The binder in this study covers a largely helical face of a STAS domain-containing protein from Rhodobacterales. Nonpolar side chains make up much of this surface, with polar and charged residues around its margins.

Target sequence: MTTNPPPYHLAAVMTPEDCEKLHGYLNAAYESAIMINCGAVTRLPGLAAQLLVMAHKSWQQRGFDFALSDISPACADSLETLGLQQLLAQKGAAE

Starting design, a 90-residue minibinder: SEEEEEEELEELEVALFRKYQKLLSEEGYNPDEPVPPEIRERLEKYVPVPEGVSQAGLGYLIWKRYYELVEAGEKEEAIEFLRAALEILG

Predicted structure:
């Protein structure tokens, strides 16, 4: 069993620099299950959301777990507005 | 006009998101596959697109270029860019 990287913690409002770090994390963790902690998020800007939606599909297709954790109501509202409701349905479920 | 540009940018952001959601959910779009050469060539007029870049990588490049233009205050160019990208993506 490969060890999983620690969860990536999203900033409250991801700057382009934060998104570059997230992109690097996703590339480095390409062959691992990952968890994205959303607890600090107040608004999810488009670049960050794009990274998450593409990563979700990529991890799912390759058979690795991809989960969002600590999704606040504000984060959930942003995800719904951006059309990412499928991420909310799982709520990072261990099931 | 500045308010109109901001509204247009917001609408185009949502449109780009919905385009990718549709591609991933309804069209069987594979984020790990290389971008078709014709798509890469058309987008290279606006942003460098490495040969062999994945569909996920292309999505990232489109958004990154968009934010670079907005941060530089080039809202008209950002609008034109997103409109072109949406048309190229189909």

In the starting model, the binder's first and third helices lie against the target's G46, L47, Q50, L51 and M54. Binder K64 forms a salt bridge with target E20 on one side, and a binder loop reaches target K57, S58 and R62 on the other. Each mutant is built from the best design so far, called the incumbent, and compared with it. All structures and binding effects are computed rather than measured, and they may be mistaken.

## Mutant 1: V14A

V14A, in the binder's first helix, comes out ahead in the prediction. Neither valine nor alanine makes a steady contact with the target, although binder D32, some distance away, gains one with target Y30. Alanine favors helix formation more than the β-branched valine does, so the benefit may arise within the binder, but the contacts do not establish a cause. V14A is carried forward in the new incumbent.

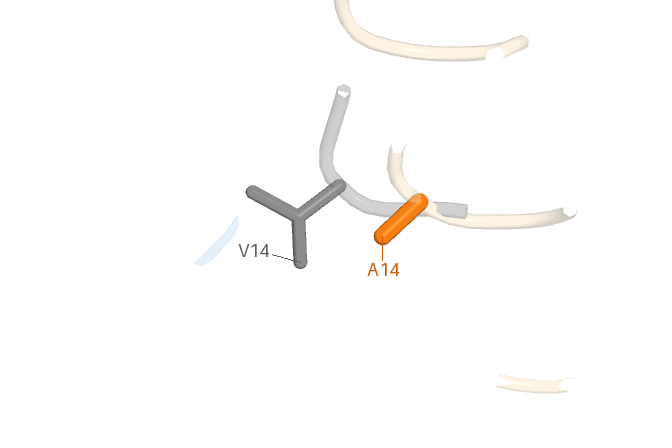
V14A, with no target residue near enough to draw; close-ups show the old side chain in gray, the new one in orange and target residues in blue. Dashes in these pictures mark polar contacts in a single prediction; the description keeps to bonds found in a majority of the models.

## Mutant 2: Y29N

The loop substitution Y29N is predicted to be severely damaging. Binder Y29 rests against target M54, a favorable pairing of an aromatic ring with a sulfur-containing side chain. With the shorter, more polar asparagine, the binder can no longer be placed reliably on the target. The ring may be needed to cover the methionine, to support the loop, or both. Tyrosine stays.

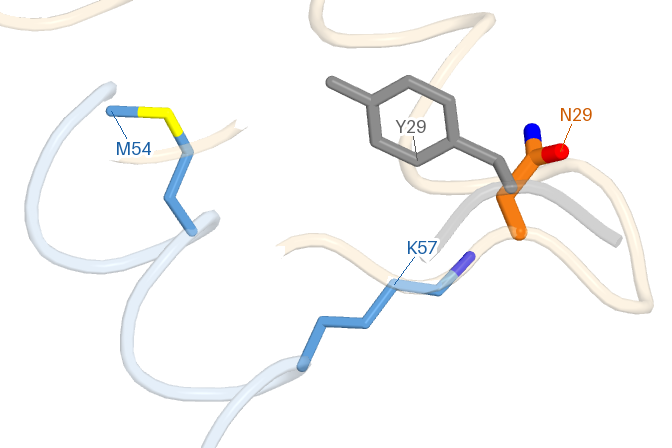
Y29N beside target M54 and K57.

## Mutant 3: V53T

V53T is predicted to be tolerated, with essentially no change. This binder loop position has no persistent contact with the target before or after. Threonine keeps the branched shape of valine while exchanging a methyl group for a hydroxyl, a difference that seems to matter little here. The substitution is not adopted.

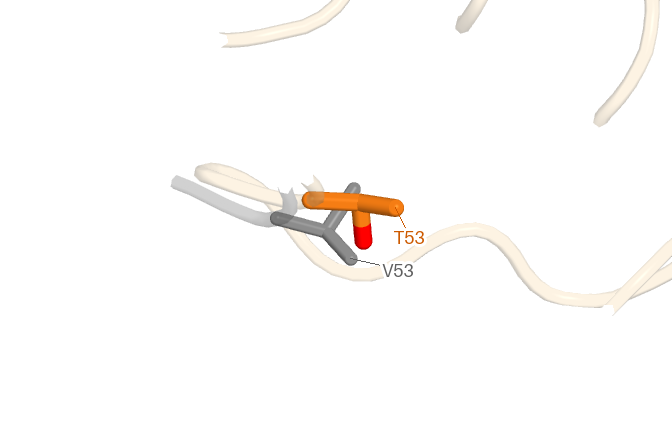
V53T, with no target residue close enough to be shown.

## Mutant 4: Y20Q

Y20Q is expected to reduce affinity sharply. From the first helix, binder Y20 lays its ring against target Q50 and M54, near the middle of the interface. Glutamine can form hydrogen bonds but offers no comparable nonpolar face, which may be why the modelled complex loses its well-defined arrangement. The incumbent is unchanged.

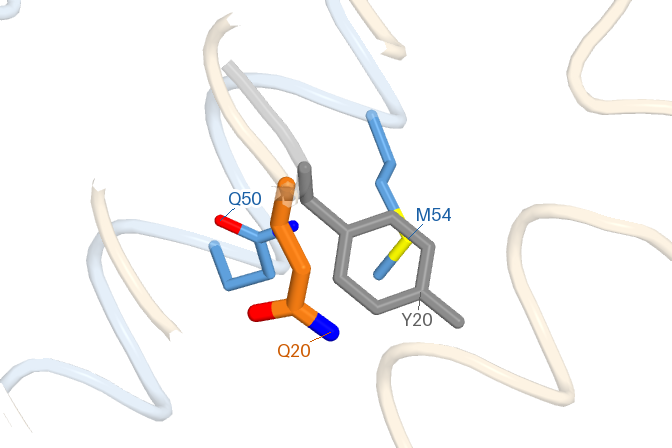
Y20Q with target Q50 and M54.

## Mutant 5: Y29L/P31Y

The double loop substitution Y29L/P31Y comes out far behind in the prediction. In the incumbent, binder Y29 touches target M54, and binder P31 nestles against target K57, S58 and Q61. The mutant has no dependable binding geometry. Leucine is nonpolar but lacks the ring, while tyrosine in place of proline adds bulk and releases a backbone constraint. Either could be responsible, and both are discarded.

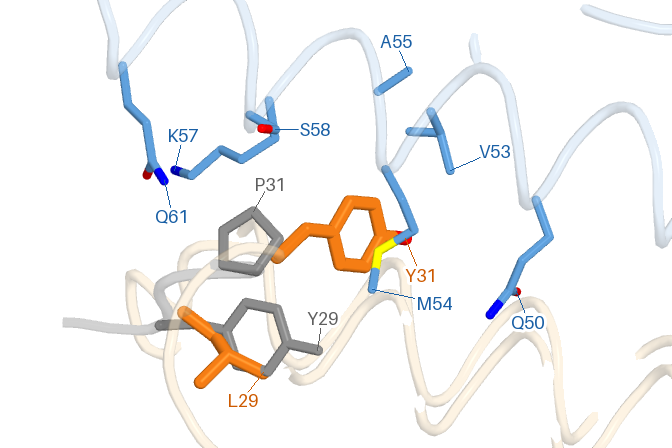
Y29L/P31Y laid onto the earlier design's pose, with target residues including M54, K57, S58 and Q61.

## Mutant 6: Y20V

Y20V is predicted to be damaging, though less so than Y20Q. The binder again gives up the ring that meets target Q50 and M54, and its position on the target again becomes uncertain. Valine is hydrophobic but short, so the two results together suggest that this site needs size as well as nonpolar character. The mutant is set aside.

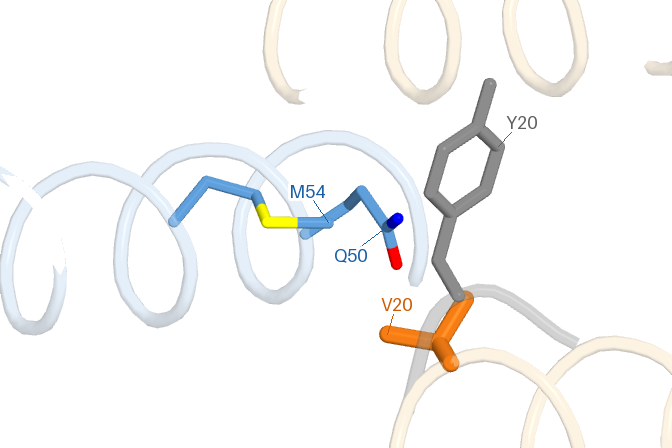
Y20V next to target Q50 and M54.

## Mutant 7: F17D

A large loss of affinity is expected from F17D. Binder F17, in the first helix, sits against a hydrophobic patch formed by target A49, L82 and L84. Aspartate would leave much of that patch uncovered and bring a charge into nonpolar surroundings, where shedding water is costly. Consistent with this, no convincing complex emerges, and phenylalanine is retained.

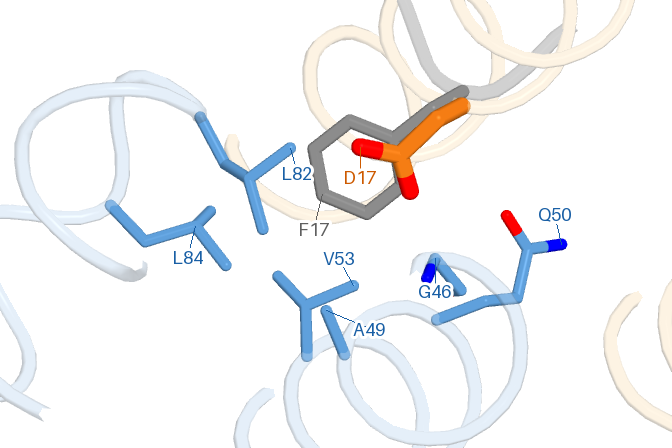
F17D laid onto the earlier design's pose, with target residues including A49, L82 and L84.

## Mutant 8: Y20F/W63T

Y20F/W63T, which alters the first and third helices together, is expected to enhance affinity greatly. Binder F20 keeps the contacts that tyrosine made with target Q50 and M54 and also reaches L47. Binder W63 lay against target L47 and Q50 and hydrogen-bonded to Q50, whereas the much smaller T63 touches L51.

The binder also shifts on the target. Its E13 and L16 now meet target L47, and F17 gains a backbone hydrogen bond with target Q50. In exchange, binder Y29 and A56 leave target M54, and binder Y67 leaves L47. Removing the bulky indole and the tyrosine hydroxyl may let the first helix settle more closely around L47, but neither substitution is tested alone, so the credit belongs to the pair. Both enter the incumbent.

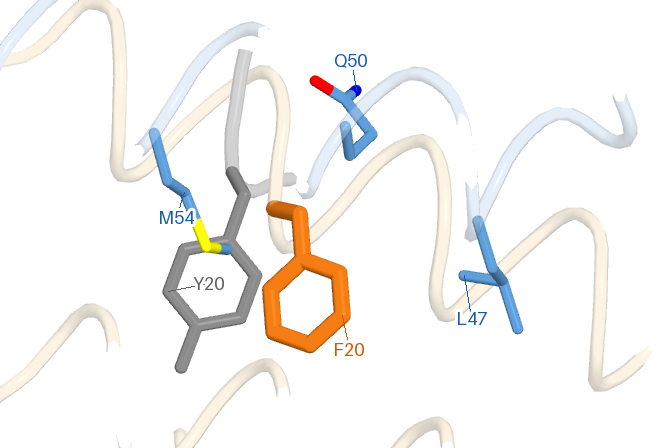
Y20F with target L47, Q50 and M54.

## Mutant 9: G59A/E71R

The third-helix pair G59A/E71R is predicted to be highly damaging. Binder G59 only grazes target L51 and M54, and A59 is similarly marginal at Q50 and M54. Binder R71 keeps the contact with target P16 and adds a salt bridge to target E17.

Elsewhere, binder Y29 and A56 return to target M54 and binder Q21 meets L84. However, the binder's E13 and L16 lose target L47, and its F17 loses the backbone hydrogen bond to Q50. The new contacts apparently cannot compensate for this partial return to the earlier arrangement. Which substitution causes it is unresolved, and neither is kept.

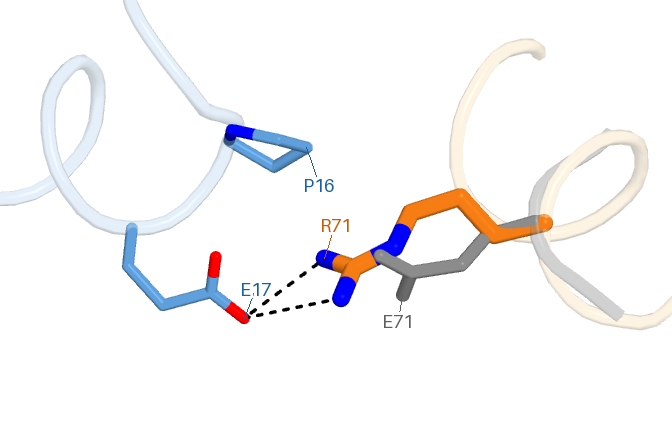
E71R near target P16 and E17, with the old binder laid onto the new pose.

## Mutant 10: T63A

T63A falls far behind the incumbent in the prediction. Alanine still touches target L51, and binder A56 regains M54, but the backbone hydrogen bond between binder F17 and target Q50 disappears. Threonine's extra bulk may hold the helices at a suitable spacing from the target. Making position 63 ever smaller is therefore no route to improvement, and T63 remains.

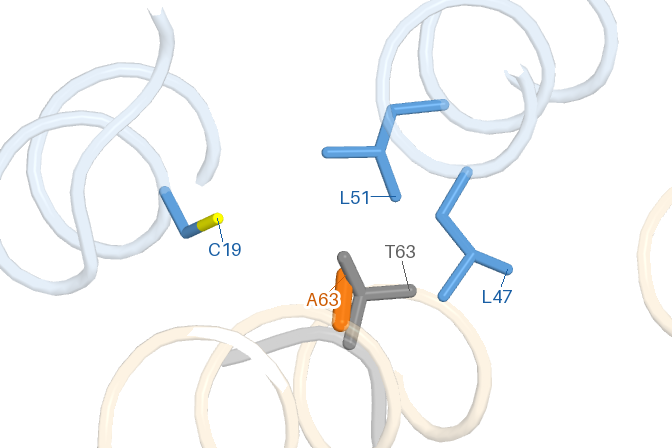
T63A among target C19, L47 and L51.

## Mutant 11: D32Q

In the binder's loop, D32Q is expected to reduce affinity substantially. D32 touches target Y30, hydrogen-bonds to S58 and Q61, and forms a salt bridge with R62. Glutamine is neutral and one carbon longer, so it cannot form the salt bridge and probably fits the hydrogen-bond geometry poorly. The modelled binder no longer finds a clear position, and the aspartate is kept.

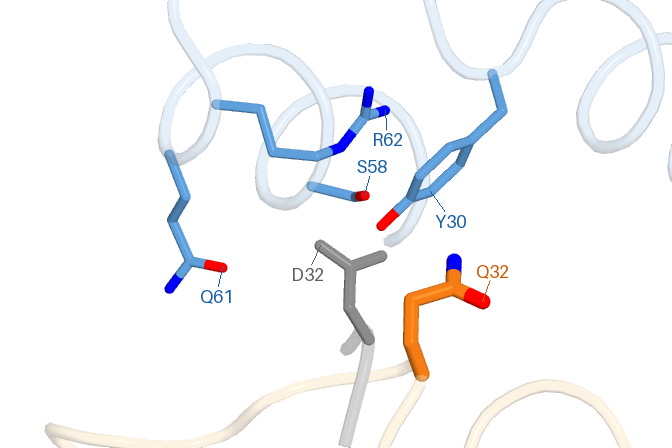
D32Q with target Y30, S58, Q61 and R62.

## Mutant 12: Y29M

The prediction for Y29M is strongly unfavorable. In the incumbent, binder Y29 now lies against target K57, whereas methionine merely brushes M54 and K57. Binder A56 and T63 gain contacts with target M54 and L47, respectively, but binder F20 loses L47, and the backbone hydrogen bonds from binder F17 to target Q50 and from binder L24 to target K57 are lost. As with the earlier replacements at this position, the result suggests that the rigid ring helps to seat the binder. Y29 stays.

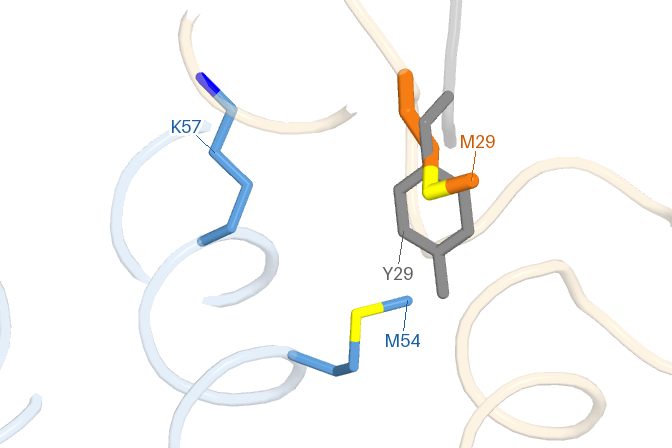
Y29M beside target M54 and K57.

## Mutant 13: L9A

L9A, early in the first helix, is predicted to be very damaging. Binder L9 has no lasting contact with the target, yet the mutant cannot be modelled in a reliable complex. The interface contacts do not explain this, although leucine might support the binder's own fold. The incumbent stands.

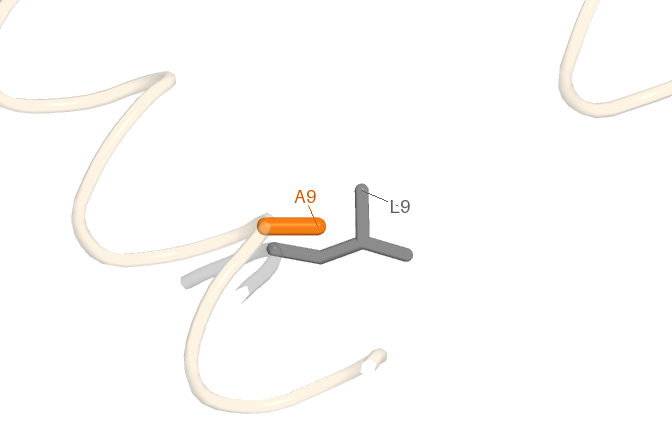
L9A, with no target residue near enough to appear.

## Mutant 14: Y60F

Y60F, in the third helix, is predicted to be advantageous. Both rings fit against target L22, H23, L26 and L51, but phenylalanine gives up tyrosine's hydrogen bond to the L51 backbone. In this mostly nonpolar pocket, that bond may not repay the cost of stripping water from the hydroxyl. Nearby, binder T63 gains target C19, and binder Y67 trades C19 for L47. The backbone hydrogen bond between binder L24 and target K57 is also lost. Y60F joins the incumbent.

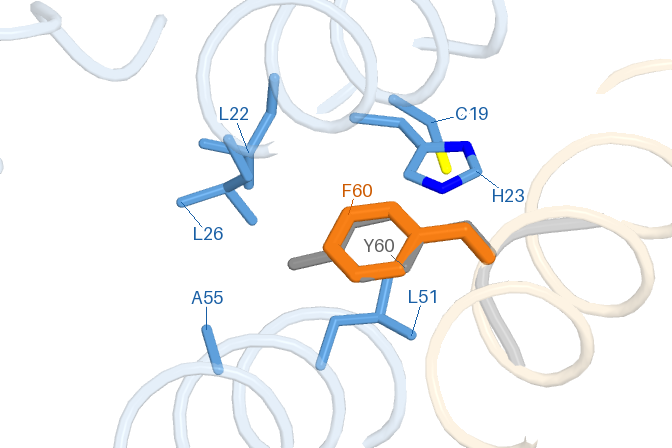
Y60F with target residues including L22, H23, L26 and L51.

## Mutant 15: F17I/G59A

F17I/G59A comes out behind in the prediction. Binder F17 spans target G46, Q50, L82 and L84 and has a backbone hydrogen bond with Q50, while I17 reaches only G46 and L47. Binder A59 makes firmer contact with target M54 than glycine does, and binder T63 gains L47. Uncovering L82 and L84 is a plausible cause, but G59A appears in both this mutant and the unfavorable G59A/E71R, so it may contribute. Neither substitution is retained.

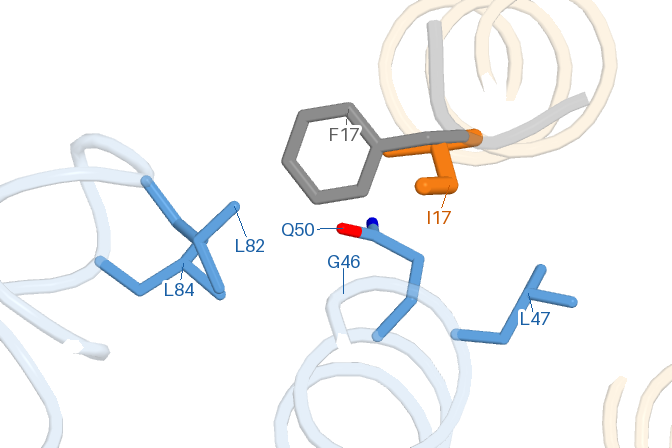
F17I with target G46, L47, Q50, L82 and L84.

## Mutant 16: L24F

L24F is expected to reduce affinity severely. Binder L24, in the first helix, fits against target V53, M54 and K57, and with phenylalanine the placement of the binder becomes doubtful. The larger, rigid ring probably does not fit a space that suits leucine. L24 is kept.

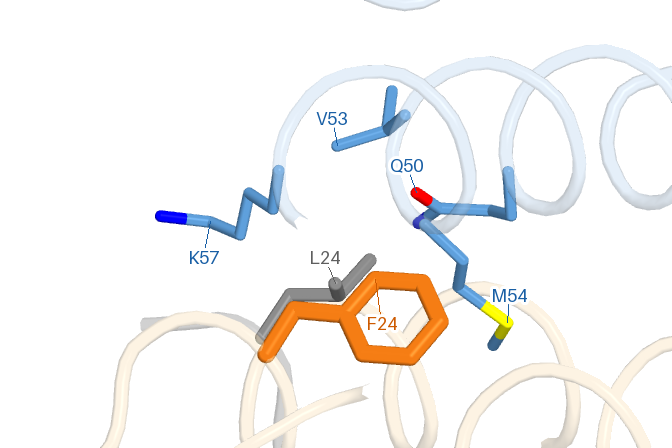
L24F laid onto the earlier design's pose, with target Q50, V53, M54 and K57.

## The resulting design

The best design overall is mutant 14, which carries V14A/Y20F/Y60F/W63T. It comes out far ahead of the starting design in the prediction, and its interface is modelled with confidence.

Final sequence: SEEEEEEELEELEAALFRKFQKLLSEEGYNPDEPVPPEIRERLEKYVPVPEGVSQAGLGFLITKRYYELVEAGEKEEAIEFLRAALEILG

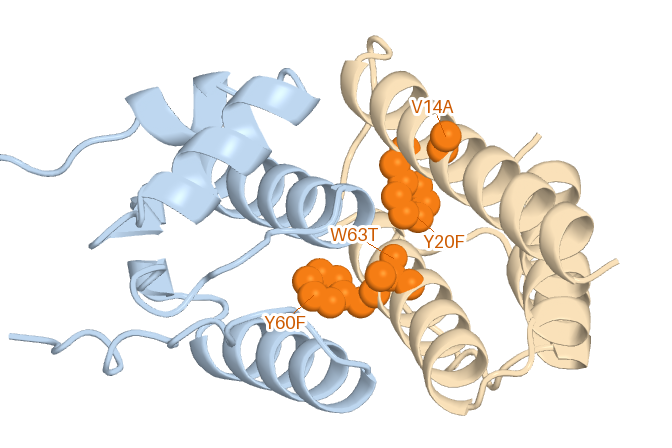
The final complex, with the target in pale blue, the binder in pale orange and the side chains that differ from the start as orange spheres.

## What this target wants from a binder

The predictions favor nonpolar side chains of well-matched size across the center of the interface. These are aromatic rings at binder position 17, over target L82 and L84, and at position 20, over target L47, Q50 and M54, with leucine at position 24 against target V53, M54 and K57. Phenylalanine is preferred to tyrosine at position 60, facing target L22, H23, L26 and L51. Threonine at position 63, in combination with F20, suits the space beside target C19 and L51.

At the edges, the favored design keeps its Y29 and P31 against target K57 and a short, acidic D32 among target S58, Q61 and R62. Its K64 pairs with target E20, although that position is untested. Away from the interface, the predictions favor alanine at binder position 14 and leucine at position 9.

They argue against small or polar replacements for the rings at binder positions 17, 20 and 29, a bulky ring at 24, alanine at 63 and glutamine at 32. An added salt bridge or hydrogen bond is no guarantee of predicted improvement, and the models appear to reward a close overall fit, particularly around target L47 and Q50.